User: The target is GhoS, an endoribonuclease antitoxin from Escherichia coli O157:H7. Its sequence is: MEGKNKFNTYVVSFDYPSSYSSVFLRLRSLMYDMNFSSIVADEYGIPRQLNENSFAITTSLAASEIEDLIRLKCLDLPDIDFDLNIMTVDDYFRQFYK

The starting binder is an antibody Fv: VH: QVQLVQSGAEVKKPGASVKVSCKASGYTFTRGSIHWVRQAPGQGLEWMGRIYNFVGIAKYAPRLQDRVTMTRDTSTSTVYMELSSLRSEDTAVYYCARGSVGIKWYWGQGTTVTVSS VL: DVVMTQSPLSLPVTLGQPASISCKSSQSFDDPEELGYINWFQQRPGQSPRRLIYELSKRDSGVPDRFSGSGSGTDFTLKISRVEAEDVGVYYCMQSLHEPFTFGQGTRLEIK

A model of the two together, with the target as the first chain:
Amino acid sequence: MEGKNKFNTYVVSFDYPSSYSSVFLRLRSLMYDMNFSSIVADEYGIPRQLNENSFAITTSLAASEIEDLIRLKCLDLPDIDFDLNIMTVDDYFRQFYK
Amino acid sequence: QVQLVQSGAEVKKPGASVKVSCKASGYTFTRGSIHWVRQAPGQGLEWMGRIYNFVGIAKYAPRLQDRVTMTRDTSTSTVYMELSSLRSEDTAVYYCARGSVGIKWYWGQGTTVTVSS
Amino acid sequence: DVVMTQSPLSLPVTLGQPASISCKSSQSFDDPEELGYINWFQQRPGQSPRRLIYELSKRDSGVPDRFSGSGSGTDFTLKISRVEAEDVGVYYCMQSLHEPFTFGQGTRLEIK
């Protein structure tokens, strides 16, 4: 049977006015409940700590589906709004190299 | 440069409905949510609910949930608040606003809705 | 619903003097995250409201440093260190932790 789902690793980065705020602890807790991680392996398999606004997941979902799920799940948060950026793990690390 | 511009004043009879629009500009419309807050004459502020512009889902204050509907049109960057079965106590200025914790609040100019027989 | 109760409801102040507005909540806000949902708004005569304070004590951009917020538990305070003529208006505390979000009934600040 053809059609096995391809798994990719994505990094989701949140854009909000402070890189750290006690209010955003609920957002971070929610991301962990959705099985995101603050650590991701680079291209050499070395675990790297992501910054406080970034979370990684390995999934068969497309990036647009990941965004939809995050935004729907985050409706349970109180007075928190944000923007986000989703990129593959390779693209995420490439932004730091020249 | 963030701007919220609301539709004009409305005069309605009891039992009618009113639909107020709020056009947003100066930021990415789908980035956040829009609140609706009303203020009866000589009274304080009452939060009515909010709509999340990206997903188009709204949450309403329980007191109003059976009479209020909030929608949005991403192509025009506009949100709408419709209040049905109007009563005289619904006479108020209705504000739309964008804001949240850590995101500066910007308010529309307000829309006066008068409900009288 | 969380009830926010302000005092005083009317606050006449001499120009240049300090002002203090109290807000009490019907439910406790006990840890730093919960306190992050305490806000203060100002409404000048004939204008839309604007937020002054968010996350209990942080000033929004463009808000003068004579405004400060503080509190814990059920007791919150907005202070104006030196009242200016432009400060005339109604001040509202607001909580956005629990839906529905709720405002205090307002404190009208006037110059006497």
């Amino acid at each position: 049977m053809e059609g096995k789902n391809k798994f990719n690793t994505y990094v989701v980065s949140f854009d909000y006015p402070s890189s750290y705020s006690s209010v955003f602890l609920r957002l971070r807790s929610l991301m962990y409940d959705m099985n995101f991680s603050s650590i991701v392996a680079d291209e050499y398999g070395i675990p790297r700590q992501l910054n406080e606004n970034s979370f990684a997941i390995t999934t068969s979902l497309a990036a647009s589906e990941i965004e939809d799920l995050i935004r729907l799940k985050c409706l349970d948060l109180p007075d928190i709004d944000f923007d986000l950026n989703i990129m593959t793990v390779d693209d995420y690390f490439r932004q730091f190299y020249k | 440069q963030v701007q919220l511009v609301q539709s004009g004043a409305e005069v309605k009879k009891p039992g009618a409905s009113v639909k107020v629009s709020c056009k947003a500009s100066g930021y990415t419309f789908t980035r956040g949510s829009i609140h609706w807050v009303r203020q009866a004459p000589g009274q304080g502020l009452e939060w009515m609910g909010r709509i999340y512009n990206f997903v188009g889902i709204a949450k309403y204050a329980p007191r109003l949930q059976d009479r209020v509907t909030m929608t949005r049109d991403t192509s025009t960057s506009t949100v709408y608040m419709e209040l049905s079965s109007l009563r005289s106590e619904d006479t108020a200025v209705y504000y739309c606003a964008r804001g949240s914790v850590g995101i500066k609040w910007y308010w529309g100019q307000g829309t006066t809705v008068t409900v009288s027989s | 619903d969380v009830v926010m109760t302000q005092s005083p409801l009317s606050l006449p102040v001499t120009l240049g003097q300090p002002a203090s507005i109290s807000c009490k909540s019907s439910q406790s806000f006990d840890d730093p995250e919960e306190l992050g949902y305490i806000n203060w708004f100002q409404q000048r005569p004939g204008q839309s409201p604007r937020r002054l304070i968010y996350e209990l004590s942080k000033r929004d951009s463009g808000v003068p440093d004579r405004f400060s917020g503080s509190g814990s538990g059920t007791d919150f305070t907005l202070k104006i260190s030196r009242v200016e003529a432009e400060d005339v208006g109604v001040y509202y505390c607001m909580q956005s932790l629990h839906e529905p979000f709720t405002f205090g009934q307002g404190t009208r600040l006037e110059i006497k």

What is the site like?

Reply: It centres on a target loop, P78 to F82, carrying the acidic D79 and D81, with D15 and D83 on nearby strands. Target helices contribute S22, V23 and R26, along with E67, R71, L72 and L75. All structures and binding outcomes here are computed, not measured.

HC and LC mark the binder's heavy and light chains, numbered sequentially along each; contact partners without a prefix belong to the target.

User: Sort HC Y52W+G99M into a predicted bin against the start: stronger binder, weaker binder, or no change.

Reply: Stronger binder, as predicted, so it becomes the current lead. HC W52 rests against L75 as the tyrosine does, while HC M99 only grazes D79. The pose shifts: HC R31 gains a salt bridge to D81 and a hydrogen bond to the D15 backbone, while hydrogen bonds from HC S33 to D81 and HC R50 to P78 disappear. This variant alone cannot separate the edits.

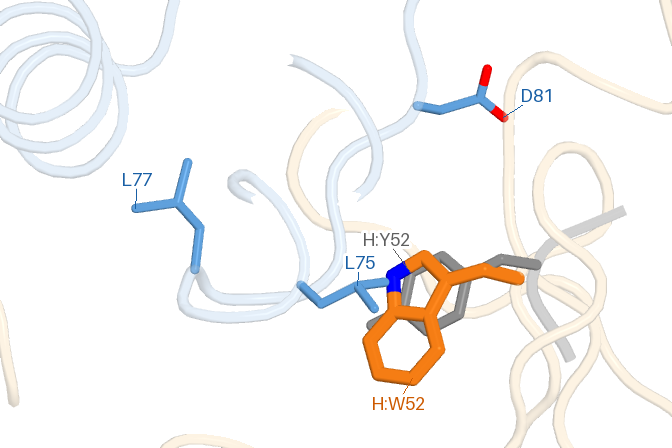
HC Y52W near target L75, L77 and D81, with the old side chain gray, the new one orange and target residues blue. Each close-up shows one of several predicted models, with close polar atoms joined by dashes; the discussion ignores those that don't recur across predictions.

User: Can you tell me whether LC E55L improves or worsens predicted binding?

Reply: It worsens it sharply in the prediction. LC E55 only brushes Y20 in the current lead, yet the leucine variant cannot be placed reliably on the target. So faint a contact does not explain the loss.

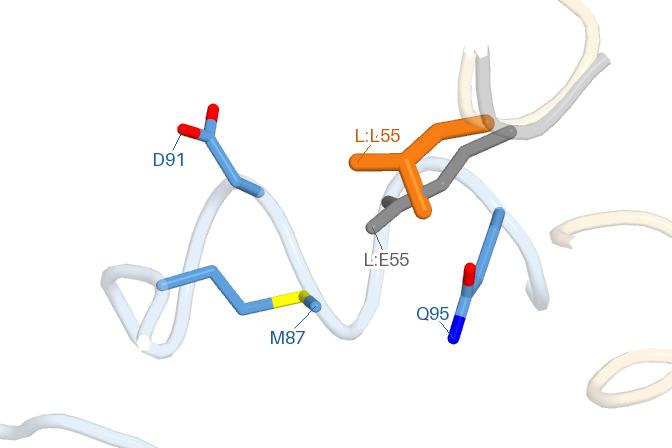
LC E55L, with the old binder overlaid on the new pose, near target M87, D91 and Q95.

User: How does HC R50N change expected affinity?

Reply: Probably lowers it, by a large computed margin. HC R50 forms a salt bridge with D79, and no dependable pose emerges with asparagine. A shorter, neutral side chain presumably leaves that carboxylate without a needed partner.

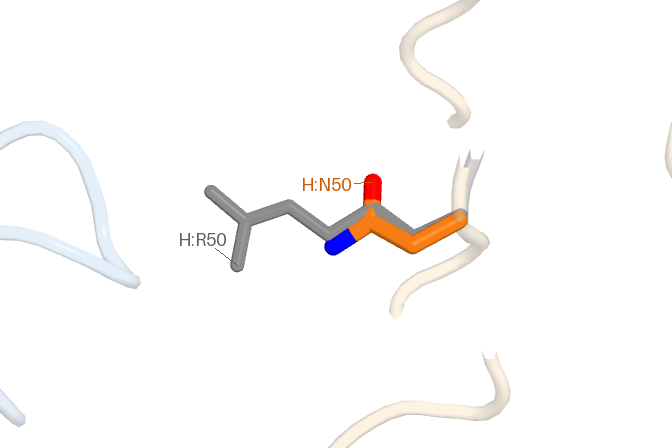
HC R50N, with the old binder overlaid on the new pose.

User: Tell me whether HC S100R affects modelled binding.

Reply: It seems to: modelled binding weakens greatly. HC S100 hydrogen-bonds to D79 and fits against I80 and D81. With arginine the pose is uncertain, suggesting that its bulk does not fit, however suitable its charge looks.

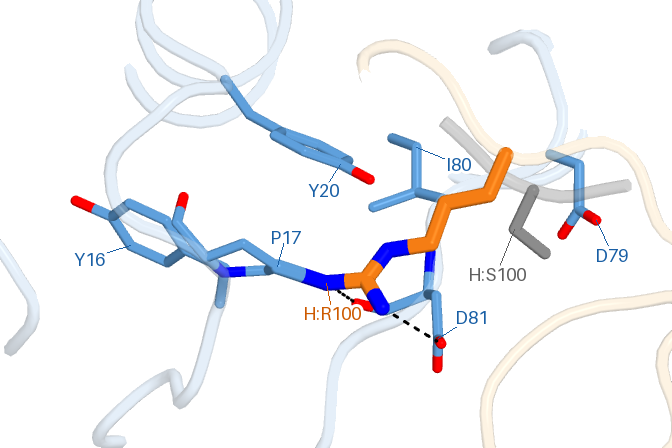
HC S100R among target Y16, P17, Y20, D79, I80 and D81.

User: Is predicted binding enhanced by the HC R31V variant?

Reply: No, it is predicted to be much diminished. HC R31 forms salt bridges with D81 and D83 and hydrogen bonds with the backbones of D15 and F82. Valine has neither the reach nor the charge, which may be why no convincing complex results.

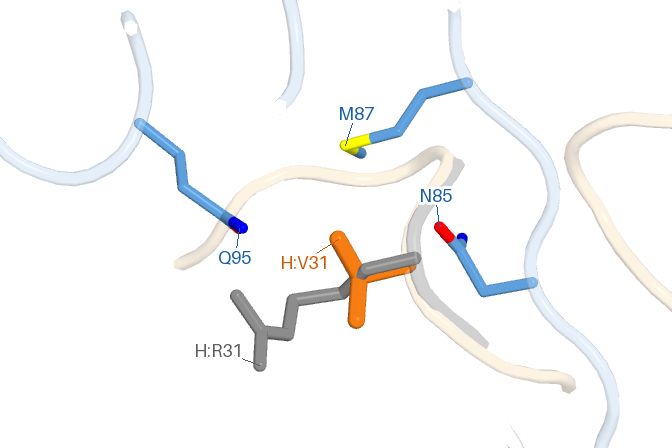
HC R31V, with the old binder overlaid on the new pose, near target N85, M87 and Q95.

User: Which predicted bin fits HC F54D+R98K: stronger, weaker or unchanged?

Reply: A far weaker predicted binder, with no trustworthy pose. In the current lead, HC F54 lies against E67 and R71, and HC R98 pairs with D81. Aspartate might repel E67, or lysine might miss the arginine's geometry; neither edit is isolated.

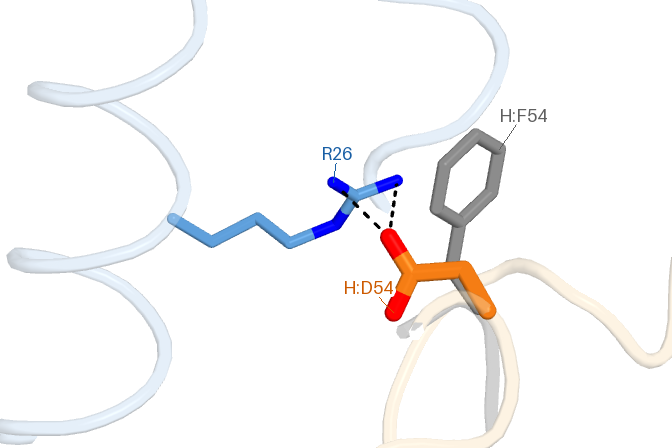
HC F54D, with the old binder overlaid on the new pose, near target R26.

User: Does HC V55M+V101W improve or worsen computed binding?

Reply: It worsens computed binding severely. HC V55 touches R71 and L72, while HC V101 touches Y20 and bonds backbone to backbone with D79. Either larger side chain could crowd the interface, but the new pose is too uncertain to tell.

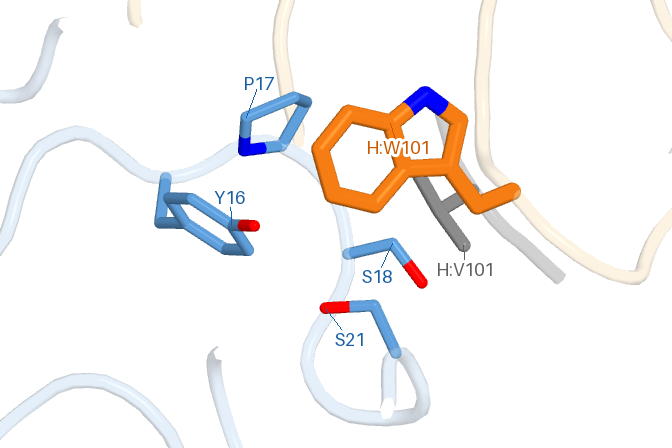
HC V101W, with the old binder overlaid on the new pose, near target Y16, P17, S18 and S21.

User: How does HC R31K change predicted affinity?

Reply: Probably lowers it, with a steep predicted drop and no reliable pose. Lysine keeps the charge, yet fails like valine. The position apparently needs arginine's broad guanidinium group to engage D81, D83 and the D15 backbone together.

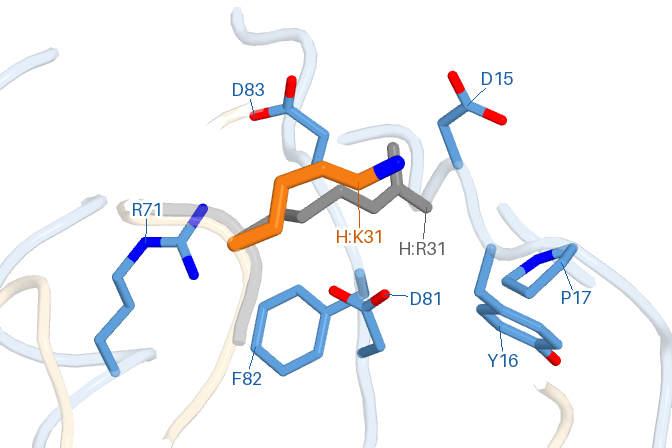
HC R31K among target D15, R71, D81, F82 and D83.

User: Tell me whether HC W52Y affects predicted binding.

Reply: It seems to: predicted binding improves slightly, making this the current lead. Tyrosine keeps the L75 contact and adds a hydrogen bond to R71. HC K59 bonds to the L75 backbone, while HC V55 loses touch with R71.

Only HC G99M now differs from the start, so it earns the credit for the earlier gain, though its slight contact does not show why.

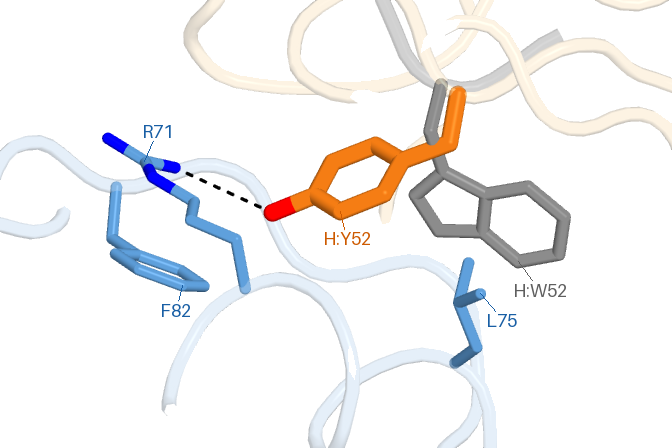
HC W52Y beside target R71, L75 and F82.

User: Is modelled binding enhanced by HC G32N+F54K?

Reply: No, modelled binding is diminished. HC N32 hydrogen-bonds to D81, which glycine hardly reaches, but HC K54 keeps only R71 of the ring's contacts with E67, D68 and R71. Salt bridges from HC R31 to D83 and HC R98 to D81 also vanish. These losses may outweigh the gains, which include HC R31 pairing with D15.

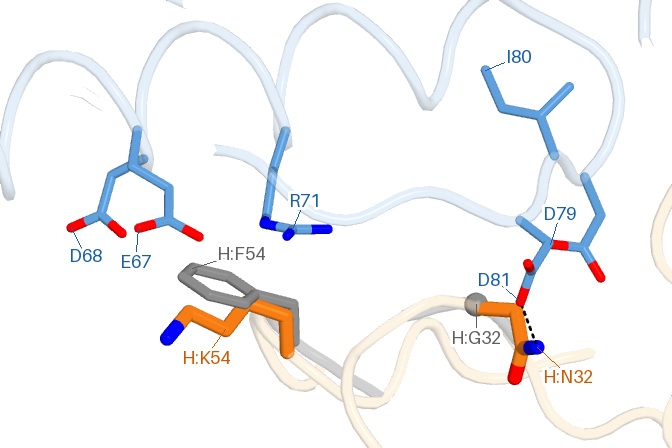
HC G32N+F54K with target E67, D68, R71, D79, I80 and D81.

User: Sort HC G32S + LC E99I by prediction: stronger binder, weaker binder, or no change.

Reply: A much weaker binder is predicted, with no settled pose. HC G32 only skims the D79 to D81 stretch, and LC E99 has no consistent target contact, so the contacts offer little explanation. Either edit might disturb a binder loop's shape.

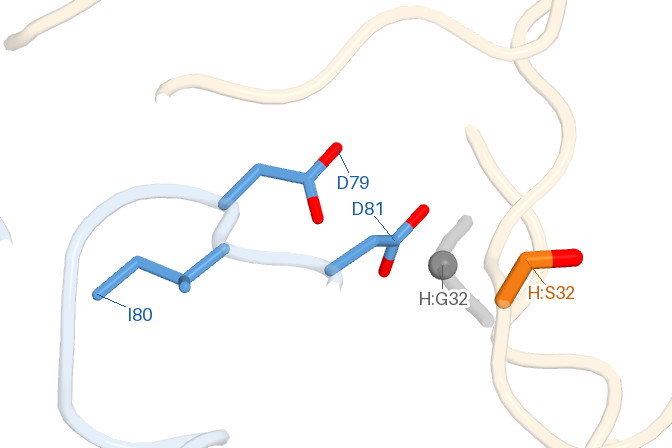
HC G32S beside target D79, I80 and D81.

User: Can you tell me whether HC G102T + LC E33F improves or worsens expected binding?

Reply: It is expected to worsen it greatly. HC T102 reaches Y16 and the D81 backbone, whereas glycine only grazes P17 and S19. LC F33 extends the glutamate's S22 contact to V23, R26 and L77. However, the pose shifts: HC R31 loses its bonds to D15 and D81, pairing with E67 close to the like-charged R71. That disruption plausibly costs more than the added packing provides.

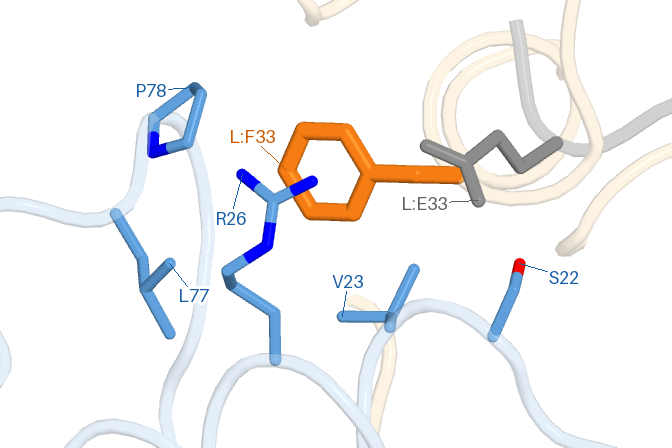
LC E33F among target S22, V23, R26, L77 and P78.

User: How does HC R31N+V101M change computed affinity?

Reply: Probably lowers it; the computed loss is large and the pose unresolved. Asparagine cannot replace the salt bridges of HC R31, consistent with the other replacements there. Methionine might also unsettle the backbone bond between HC V101 and D79, but its share is unknown.

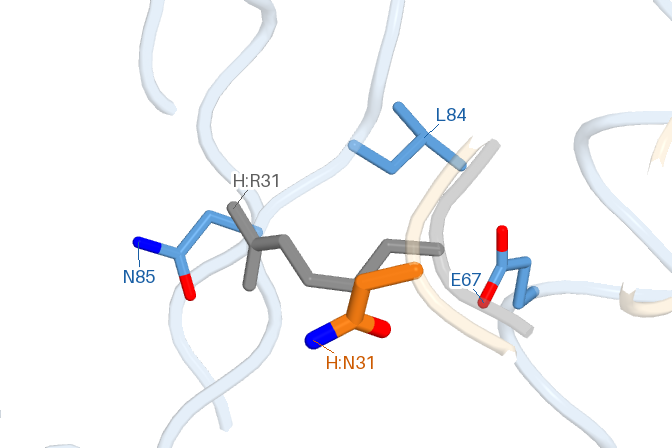
HC R31N, with the old binder overlaid on the new pose, near target E67, L84 and N85.

User: Tell me whether HC Y52E+F54Y affects modelled binding.

Reply: It seems to: modelled binding improves slightly, and this becomes the current lead. HC E52 replaces tyrosine's hydrogen bond to R71 with a salt bridge and still touches L75. HC Y54 keeps a ring against E67 and R71 while adding a hydrogen bond to E67. The backbones of HC T30 and HC R31 also bond to R71. Both edits look complementary to this helix, so neither takes sole credit.

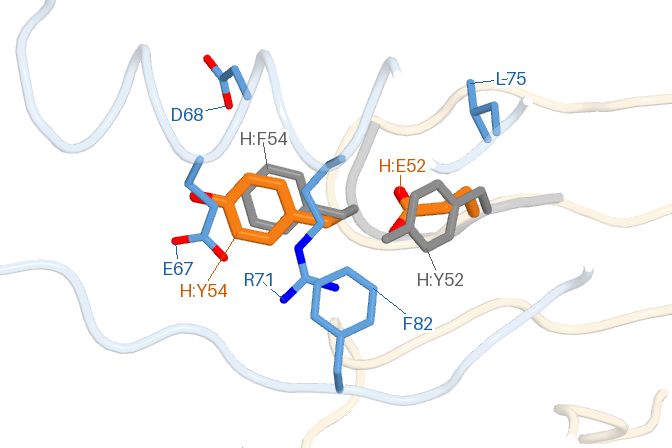
HC Y52E+F54Y with target E67, D68, R71, L75 and F82.

User: Is predicted binding enhanced by HC H35R + LC L97D?

Reply: No, the prediction is diminished binding. HC R35 turns histidine's hydrogen bond with D79 into a salt bridge, and LC D97 pairs with R26, which leucine scarcely meets. Yet HC R50 loses its packing against D79, and hydrogen bonds from HC T30 to R71 and HC R31 to the D15 backbone go. Crowding or the cost of burying charges may outweigh the new pairs.

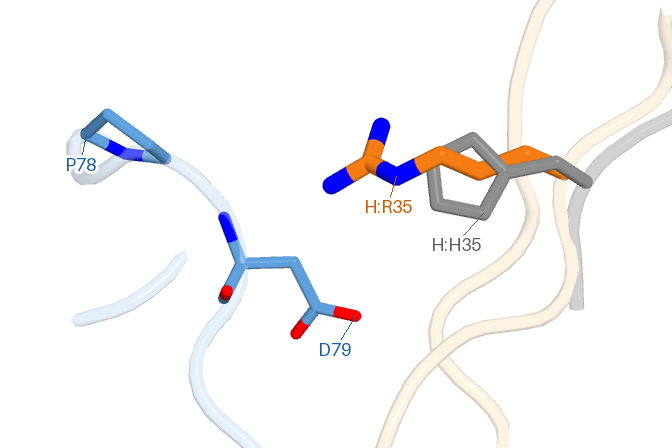
HC H35R beside target P78 and D79.

User: Which predicted bin takes HC T28H+K59W: stronger, weaker or no change?

Reply: Essentially no predicted change, so the current lead stays. HC H28 hydrogen-bonds to D83, which threonine only brushes, while HC W59 trades lysine's hydrogen bond to the L75 backbone for packing. HC Y54 gains a bond to D68, but HC R31 loses its salt bridge to D15. The gains and losses appear to cancel.

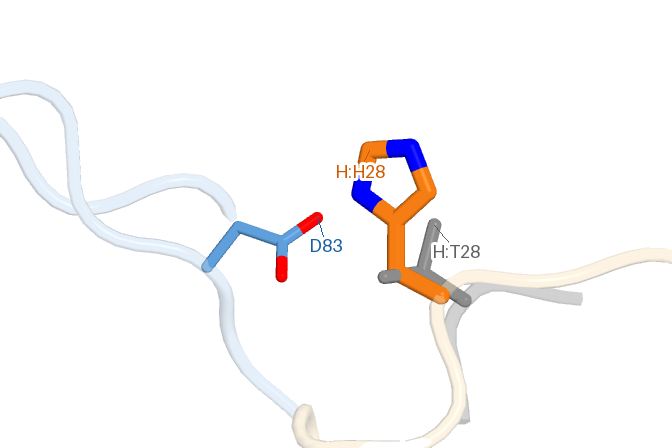
HC T28H beside target D83.

User: Does HC Y54F + LC E33F improve or worsen predicted binding?

Reply: It worsens predicted binding greatly, leaving no credible pose. The edits remove the HC Y54 hydroxyl, the likely hydrogen-bond donor to E67, and the LC E33 salt bridge to R26. Earlier leads tolerate HC F54, and both variants containing LC E33F fare badly, so suspicion falls on the LC edit, though it is never tested alone.

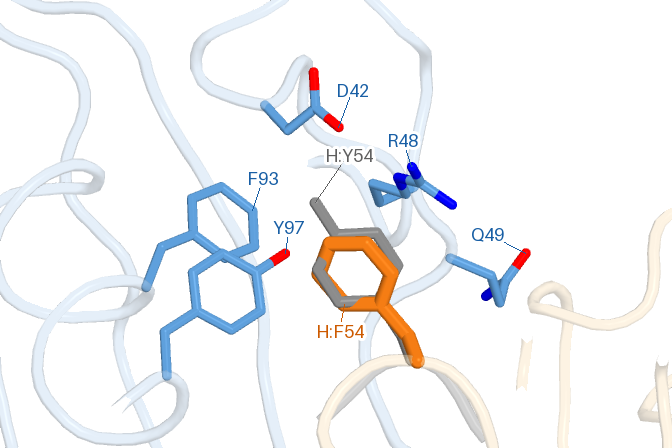
HC Y54F, with the old binder overlaid on the new pose, near target D42, R48, Q49, F93 and Y97.

User: Which design comes out best overall?

Reply: The one carrying HC Y52E+F54Y+G99M, with LC unchanged. It has a confidently modelled interface and is predicted to bind far better than the start. Its sequence is: VH: QVQLVQSGAEVKKPGASVKVSCKASGYTFTRGSIHWVRQAPGQGLEWMGRIENYVGIAKYAPRLQDRVTMTRDTSTSTVYMELSSLRSEDTAVYYCARMSVGIKWYWGQGTTVTVSS VL: DVVMTQSPLSLPVTLGQPASISCKSSQSFDDPEELGYINWFQQRPGQSPRRLIYELSKRDSGVPDRFSGSGSGTDFTLKISRVEAEDVGVYYCMQSLHEPFTFGQGTRLEIK

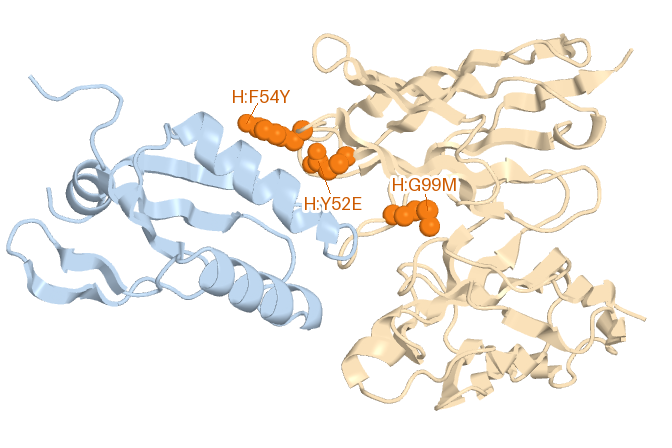
The whole final complex, with the target pale blue, the binder pale orange and side chains that differ from the start as orange spheres.

User: What does this target want from a binder?

Reply: The predictions favor arginines around the acidic loop: HC R31 for D15, D81 and D83, HC R50 for D79 and, less certainly, HC R98 for D81. Close to D79, they favor compact polar groups, as at HC S33, HC H35 and HC S100. They also prefer methionine to glycine at HC 99 and glutamate to leucine at LC 55, for reasons the contacts leave open.

On the helices, the best design sets an acid at HC 52 against R71, an aromatic hydrogen-bond donor at HC 54 against E67, and the hydrophobic HC V55 and HC I57 against L72 and L75. LC E33 pairs with R26, and the LC Y37 ring covers V23 and P78.

The predictions argue against replacing HC R31, even with lysine, and against bulk at HC 100. Paired edits also cast doubt on enlarging HC G32, HC V101 or HC G102, or losing the ring at HC 54. Extra contacts bring no predicted benefit in the variants where the network around HC R31 loses bonds and gains too little in return.